Designing a minibinder against an SCP2 domain-containing protein

Target sequence: MESCKERIGKEYRETIKDIRRVWRAYTERGDEEIYDYGLCFDFVPSEEPGEEPYFRWQLSWGGPSDEFRFFVGPDFSLYKVEYWFMDWFDGAKITLRGKDFELLAEIWEHFFKEIAKMDESVRGQLGEEEWW

Starting binder: NAAEEIERRLRREGAAGALEYVRETFGDDEESAREALRELLASNPALSMFVRAIMDALDRRNR

This is the structural model for those sequences.
Amino acid sequence: MESCKERIGKEYRETIKDIRRVWRAYTERGDEEIYDYGLCFDFVPSEEPGEEPYFRWQLSWGGPSDEFRFFVGPDFSLYKVEYWFMDWFDGAKITLRGKDFELLAEIWEHFFKEIAKMDESVRGQLGEEEWW
Amino acid sequence: NAAEEIERRLRREGAAGALEYVRETFGDDEESAREALRELLASNPALSMFVRAIMDALDRRNR
Repeated sequence: MESCKERIGKEYRETIKDIRRVWRAYTERGDEEIYDYGLCFDFVPSEEPGEEPYFRWQLSWGGPSDEFRFFVGPDFSLYKVEYWFMDWFDGAKITLRGKDFELLAEIWEHFFKEIAKMDESVRGQLGEEEWW
Repeated sequence: NAAEEIERRLRREGAAGALEYVRETFGDDEESAREALRELLASNPALSMFVRAIMDALDRRNR
């Protein structure tokens, strides 16, 4: 069985291609597929010192599972997006860059950010960035 | 009704418009907001991920 590290590249490219299609359909034609894309959107708080909290857009569950993780500051501005692919006790991630990051940032800004802002319990969890 | 208006705002103004309507209409009355969202979910399952995300955020807001 291939490792998640060996499998994630293909899964990532296929997923980004599909999300780009769905997002373009929404922004150009008002297509509503985006509203039911994936399984859930929720907040994952930090469990340990040095661990970053994030918002999770979970795409699949069971085995394997995949998700995007949105990392935001206290003002809900996005600074990092990761794609995670996990199967059993194995996992791998890709940090989004370039046009792929821009796609997910657009989706965050236009779609998920307002939902995230409704959850007041999140504000105490986001903390200040480490730039004093 | 509220569920229909949430859906109408969603189609015309996106997530921001729908959520603005929810805030303006229900304010602190989270139970009425949840009931309207439950009704929307039942009537239009194609919005299910979005509607559930909002309902979950409201549940945490009370904490």

Every structure and effect described here comes from computer prediction rather than measurement.

Q: How do the binder mutations L19V and M49L together affect the favourability of binding?

A: It is predicted to rise sharply, and this variant becomes the running best. In helix 2, V19 keeps leucine's contacts with target E114, I115 and M118. In helix 4, L49 retains a backbone hydrogen bond to target Y35 and packs against D36, C40 and F112, exchanging methionine's Y35 and F111 packing and D36 hydrogen bond for contact with W57. Binder R52 gains a hydrogen bond to the backbone of target L39. Neither mutation can be credited alone.

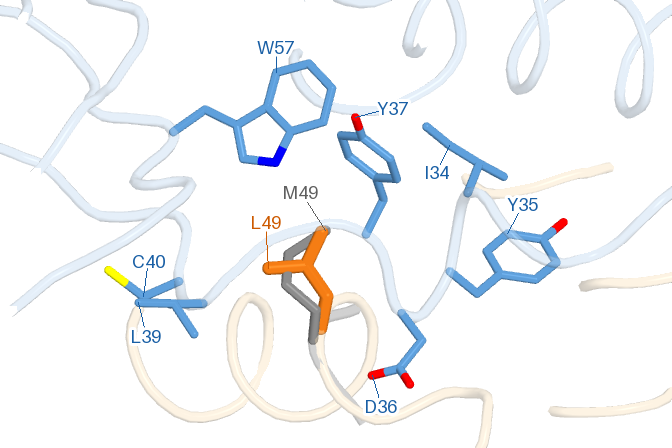
M49L near target Y35, D36, C40 and W57, with the old side chain gray, the new one orange and target residues blue. Throughout, dashed lines are the polar contacts of just the one model drawn; only those that persist from model to model count as bonds in the text.

Q: I need a binder at least as good as the running best. Does the L47K variant clear that bar?

A: No, it is predicted to fall far short. Loop residue L47 rests against target Y35, whereas the lysine variant cannot be placed reliably. A charged side chain probably replaces that hydrophobic contact poorly.

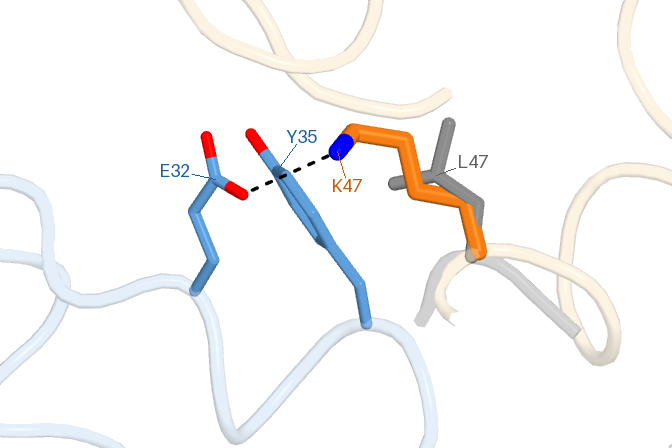
L47K beside target E32 and Y35.

Q: In which direction does R60K shift affinity?

A: Neither; predicted affinity stays about level. In helix 4, R60 touches target F43 and forms a salt bridge with D119. Lysine merely packs against D119, suggesting that the bridge is dispensable.

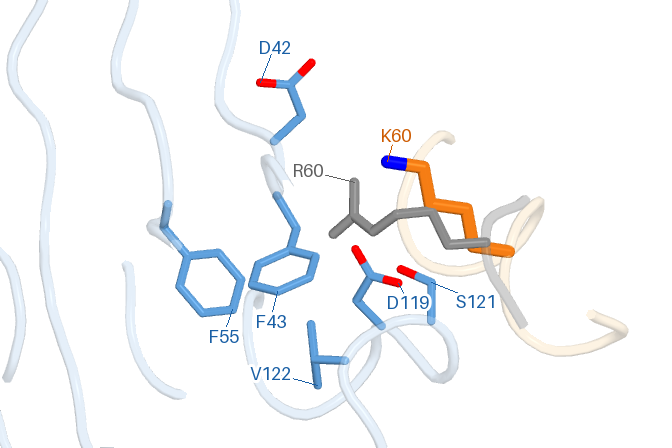
R60K with target D42, F43 and D119.

Q: Gain, loss or no change from L49Y with R61H?

A: A large predicted loss. L49 nestles among target D36, C40, W57 and F112, and R61 in the same helix touches M118 and D119. The variant has no dependable bound arrangement. Tyrosine may crowd the site, but histidine could also contribute.

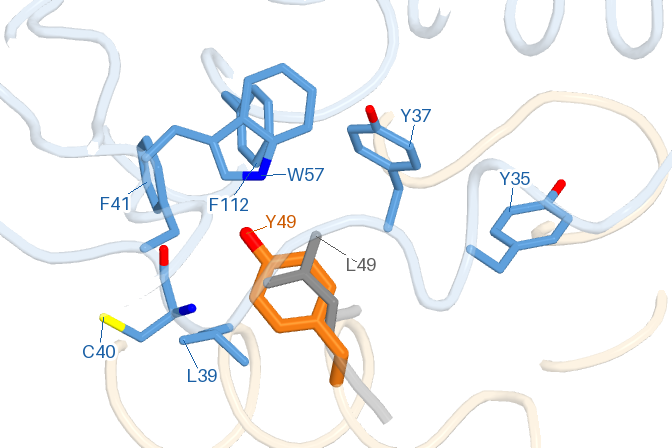
L49Y among target Y35, C40, W57 and F112.

Q: What's the likely effect of R52K?

A: Likely no real change in computed binding, so arginine stays. This helix 4 residue hydrogen-bonds to the backbone of target L39, which lysine only grazes. That bond appears to matter little.

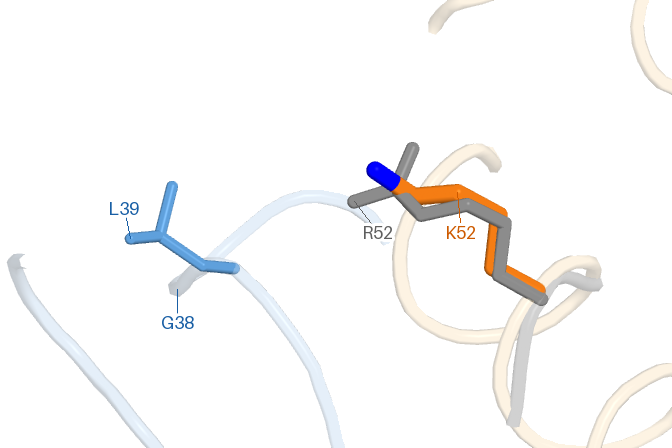
R52K beside target G38 and L39.

Q: How does V19M affect the favourability of binding?

A: It goes down in the prediction. Methionine meets target E114, I115 and M118 just as valine does, so the contacts alone give no explanation. A compact side chain may let the helices sit together more comfortably.

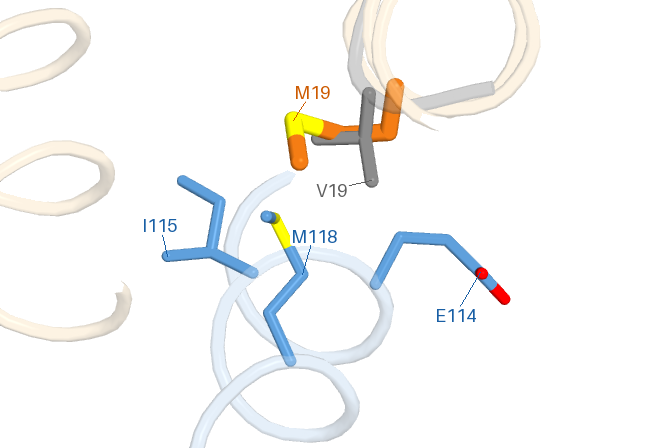
V19M facing target E114, I115 and M118.

Q: Does the variant with L49W and R60S at least match the running best?

A: No, its predicted binding is far weaker, and its position on the target is uncertain. It replaces the leucine beside target C40 and W57 with a bulky ring and removes the arginine that pairs with D119. Crowding is plausible, though the mutations' effects cannot be separated.

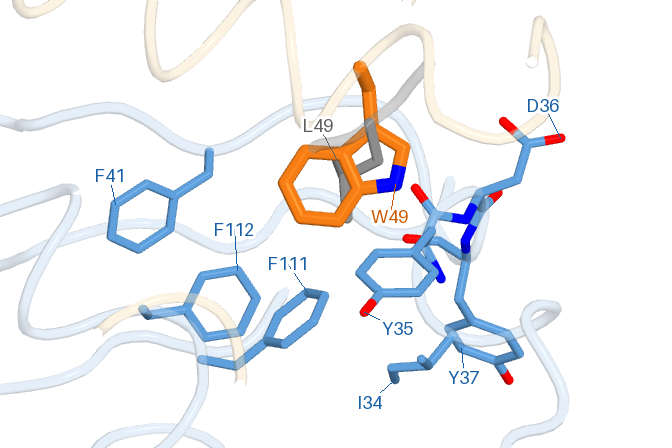
L49W among target Y35, F41, F111 and F112.

Q: Which way does I54L move affinity?

A: Predicted affinity hardly moves, and isoleucine is kept. From helix 4, I54 packs against target I115 and M118. Leucine reaches only I115, but similar size and hydrophobicity apparently suffice.

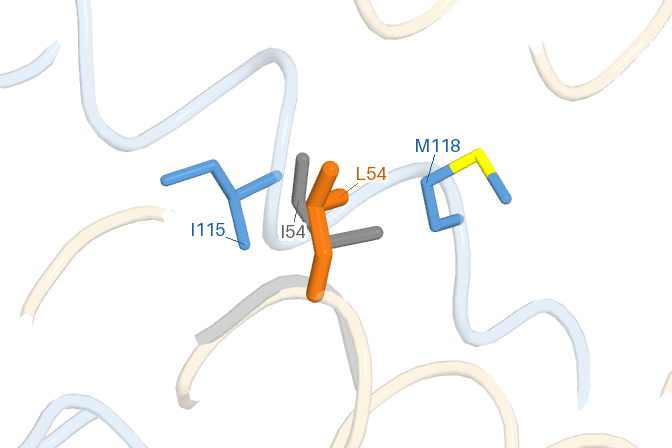
I54L facing target I115 and M118.

Q: Gain, loss or no change from L47T?

A: A predicted loss. The shorter, more polar threonine scarcely reaches target Y35. Binder L10 gains a backbone hydrogen bond to Y35, but F50 stops packing against it and L58 loses target M118. Together with L47K, this suggests that Y35 needs a substantial hydrophobic neighbour here.

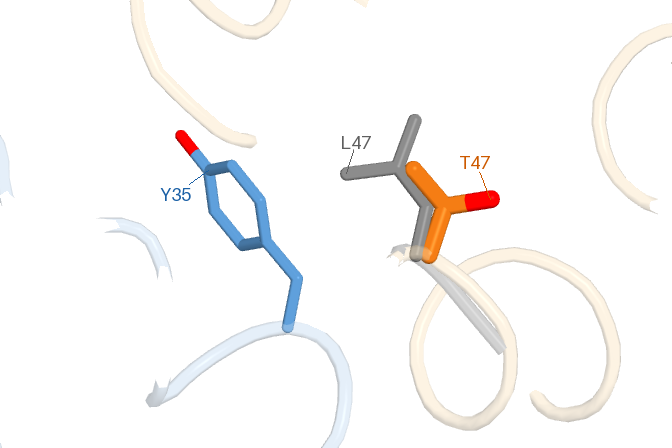
L47T beside target Y35.

Q: What's the likely effect of V22L with L49I?

A: Likely a large loss in computed binding, with no convincing complex. V22 in helix 2 touches target M118, and L49 reaches C40 and W57. Extra length at 22 or branching near the backbone at 49 could spoil the fit, although both remain hydrophobic.

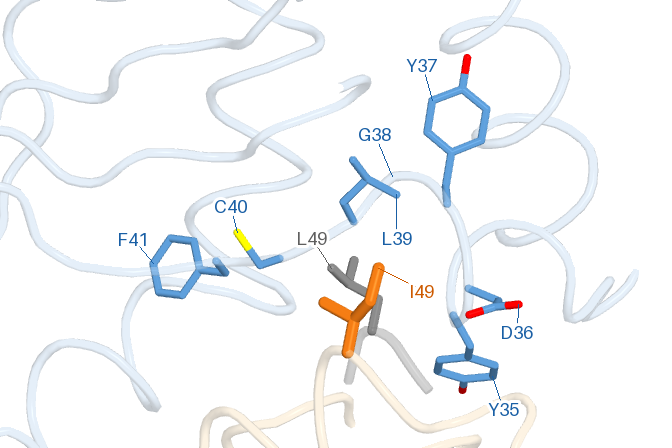
L49I near target Y35, D36, C40 and F41.

Q: How do L49V and F50L together affect the favourability of binding?

A: It is predicted to drop steeply. Both original residues make backbone hydrogen bonds with target Y35, and F50 in helix 4 also packs against Y35, F111 and I115. The variant's placement is unreliable. Shrinking these neighbours may leave the interface underfilled, though neither is tested alone.

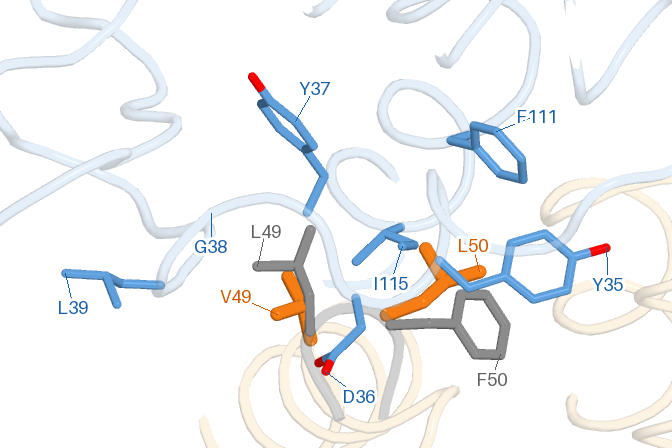
L49V and F50L near target Y35, D36, F111 and I115.

Q: Does the L10F variant bind at least as well as the running best?

A: No, it is predicted to do far worse. In helix 1, L10 packs against target Y35, and phenylalanine adds F111. Binder A15 gains contacts with target H110 and I115, and A16 with E114. However, L49 and F50 lose their backbone hydrogen bonds to Y35, and L49 stops packing against D36. The larger ring seems to shift the binder, buying new contacts at the expense of more valuable ones.

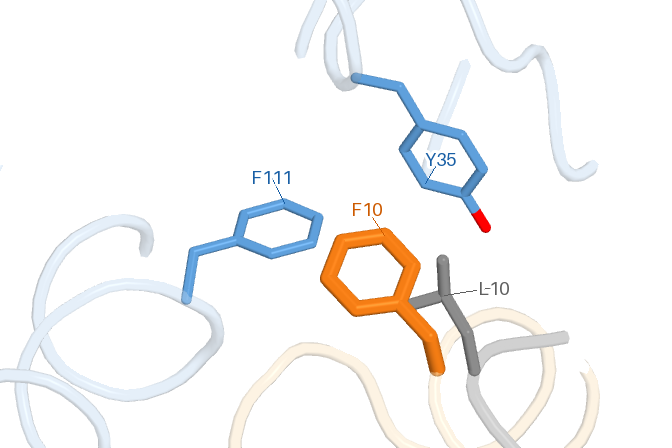
L10F with target Y35 and F111.

Q: In which direction does V19F shift affinity?

A: Far downward, by prediction. Valine's packing against target E114, I115 and M118 gives way to an uncertain binding arrangement. Read alongside V19M, this suggests limited room at position 19.

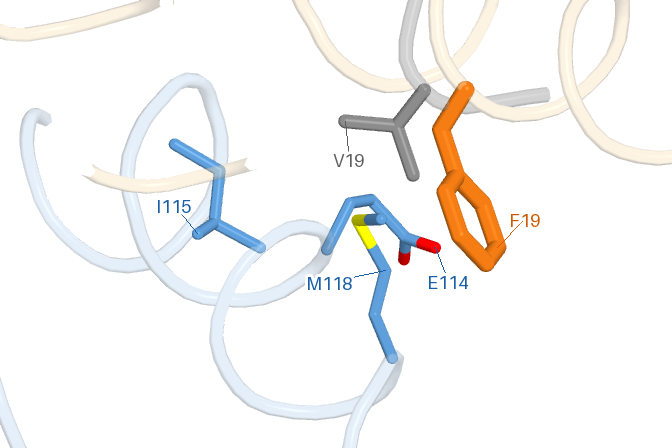
V19F facing target E114, I115 and M118.

Q: Gain, loss or no change from L10V?

A: A large predicted loss, with no trustworthy placement. Valine may be too short to reproduce leucine's contact with target Y35. Since phenylalanine also fares badly, position 10 appears to need a close size match.

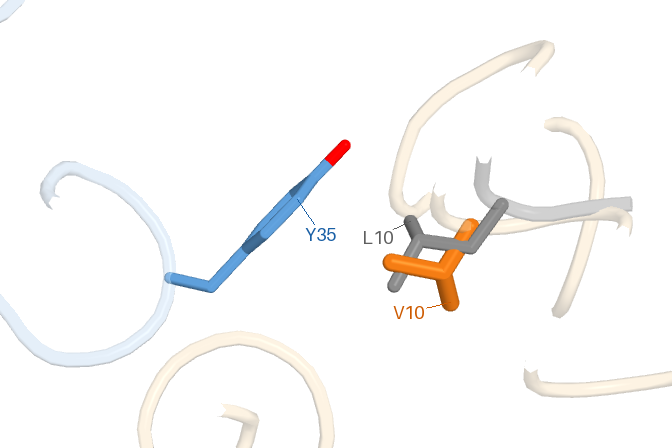
L10V beside target Y35, with the variant laid onto the earlier design's pose.

Q: What's the likely effect of I54Q?

A: Likely a large loss in modelled binding. Isoleucine lies against the nonpolar target residues I115 and M118, and with glutamine the complex becomes uncertain. Leucine is tolerated here, so the cost probably comes from burying a polar amide.

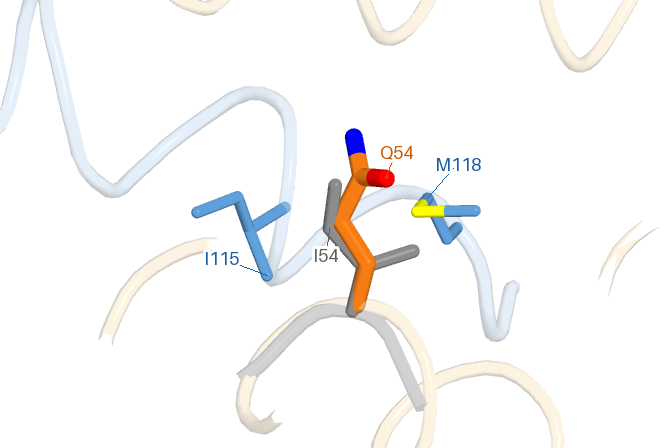
I54Q facing target I115 and M118.

Q: How does A15P affect the favourability of binding?

A: It goes up in the prediction, making this variant the running best. Alanine and proline both pack against target F111, so no new partner explains the gain. Proline may fit the aromatic ring more snugly or steady this part of helix 2.

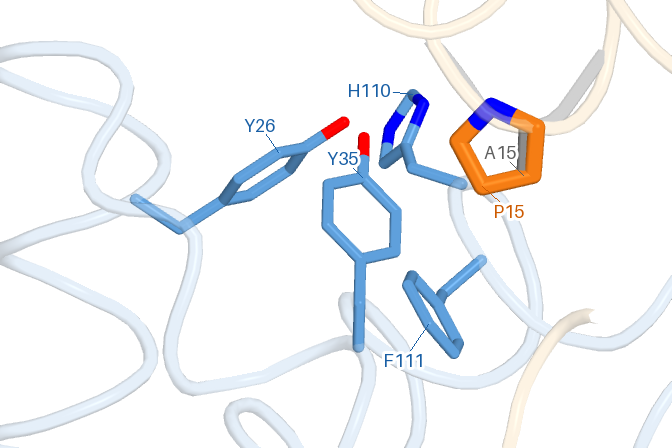
A15P near target Y26, Y35, H110 and F111.

Q: Does the variant with A46E and A57S hold its own against the running best?

A: Yes, it roughly matches it in predicted binding, but is not carried forward. Loop residue A46 only brushes target E32, Y35 and D36, while glutamate puts a like charge near E32. In helix 4, A57 packs against target M118 and D119; serine keeps D119 and hydrogen-bonds to the I115 backbone. The effects may cancel, or both may be small.

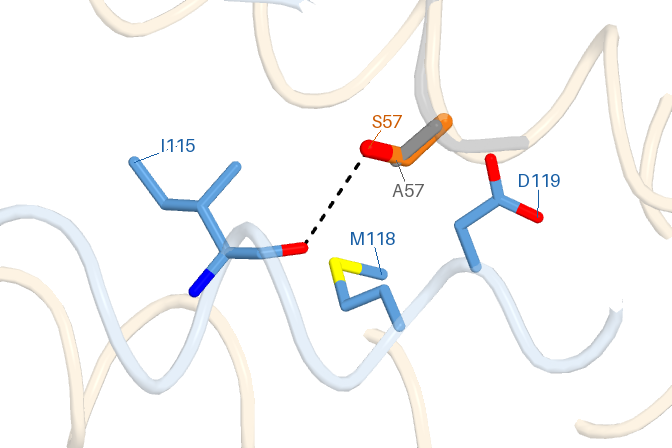
A57S near target I115, M118 and D119.

Q: Which way does A46G move affinity?

A: Upward, by prediction, and this variant becomes the running best. Like alanine, glycine only skims target E32, Y35 and D36, and binder A57 loses its packing against D119. The contacts do not explain the gain; glycine may allow a more relaxed loop.

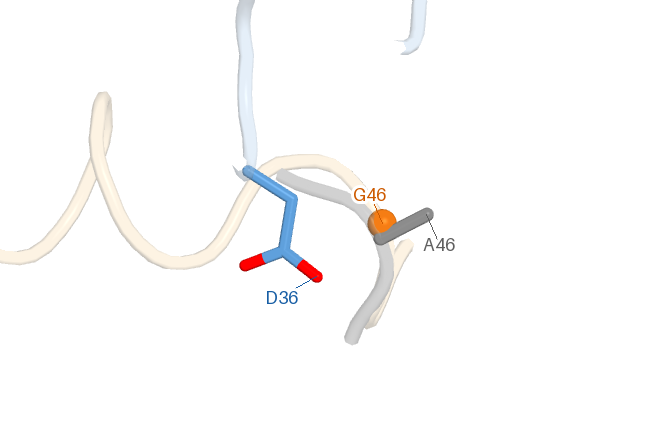
A46G beside target D36.

Q: Gain, loss or no change from P45N with R61E?

A: A predicted loss. At loop position 45, both proline and asparagine make only glancing contact with target D36. R61 packs against target D119, while E61 makes a backbone hydrogen bond to it. Negative charge near this aspartate or a looser loop could be responsible.

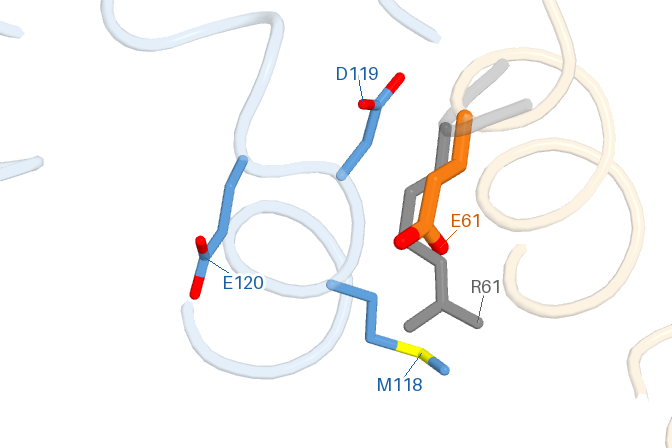
R61E near target M118, D119 and E120.

The best design overall carries A15P, L19V, A46G and M49L. It is predicted to bind far better than the starting binder, with a confidently modelled interface.

Final binder: NAAEEIERRLRREGPAGAVEYVRETFGDDEESAREALRELLASNPGLSLFVRAIMDALDRRNR

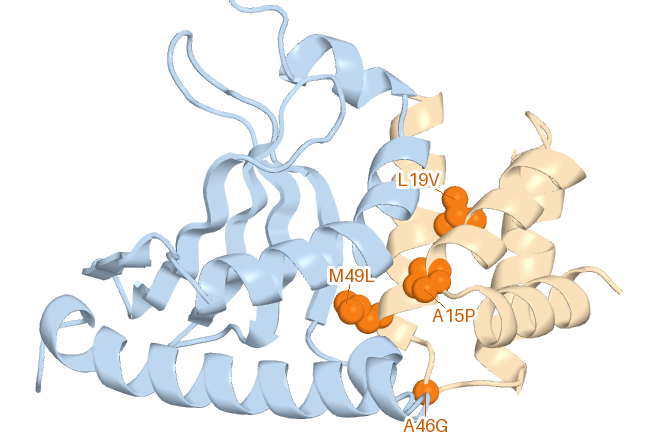
The whole final complex, with the target pale blue, the binder pale orange and side chains that differ from the start as orange spheres.

For this target, the predictions favor closely fitted hydrophobic side chains on two patches. Around target Y35, they favor leucine at binder positions 10 and 47, with L49 and F50 supplying backbone hydrogen bonds and reaching toward C40, F111 and F112. Every replacement of L49 or F50 fares badly, though always alongside another mutation. Along target F111, I115 and M118, they favor proline at 15, compact valine at 19, and isoleucine or leucine at 54. Glycine is preferred at loop position 46.

Binder R11, R23 and R60 form salt bridges with target E32, E114 and D119, but only R60 is varied, and it tolerates lysine, as does R52. The predictions argue against polar or charged residues at 47 and 54, larger side chains at 19, resizing L10, and adding contacts at the cost of the backbone hydrogen bonds to target Y35.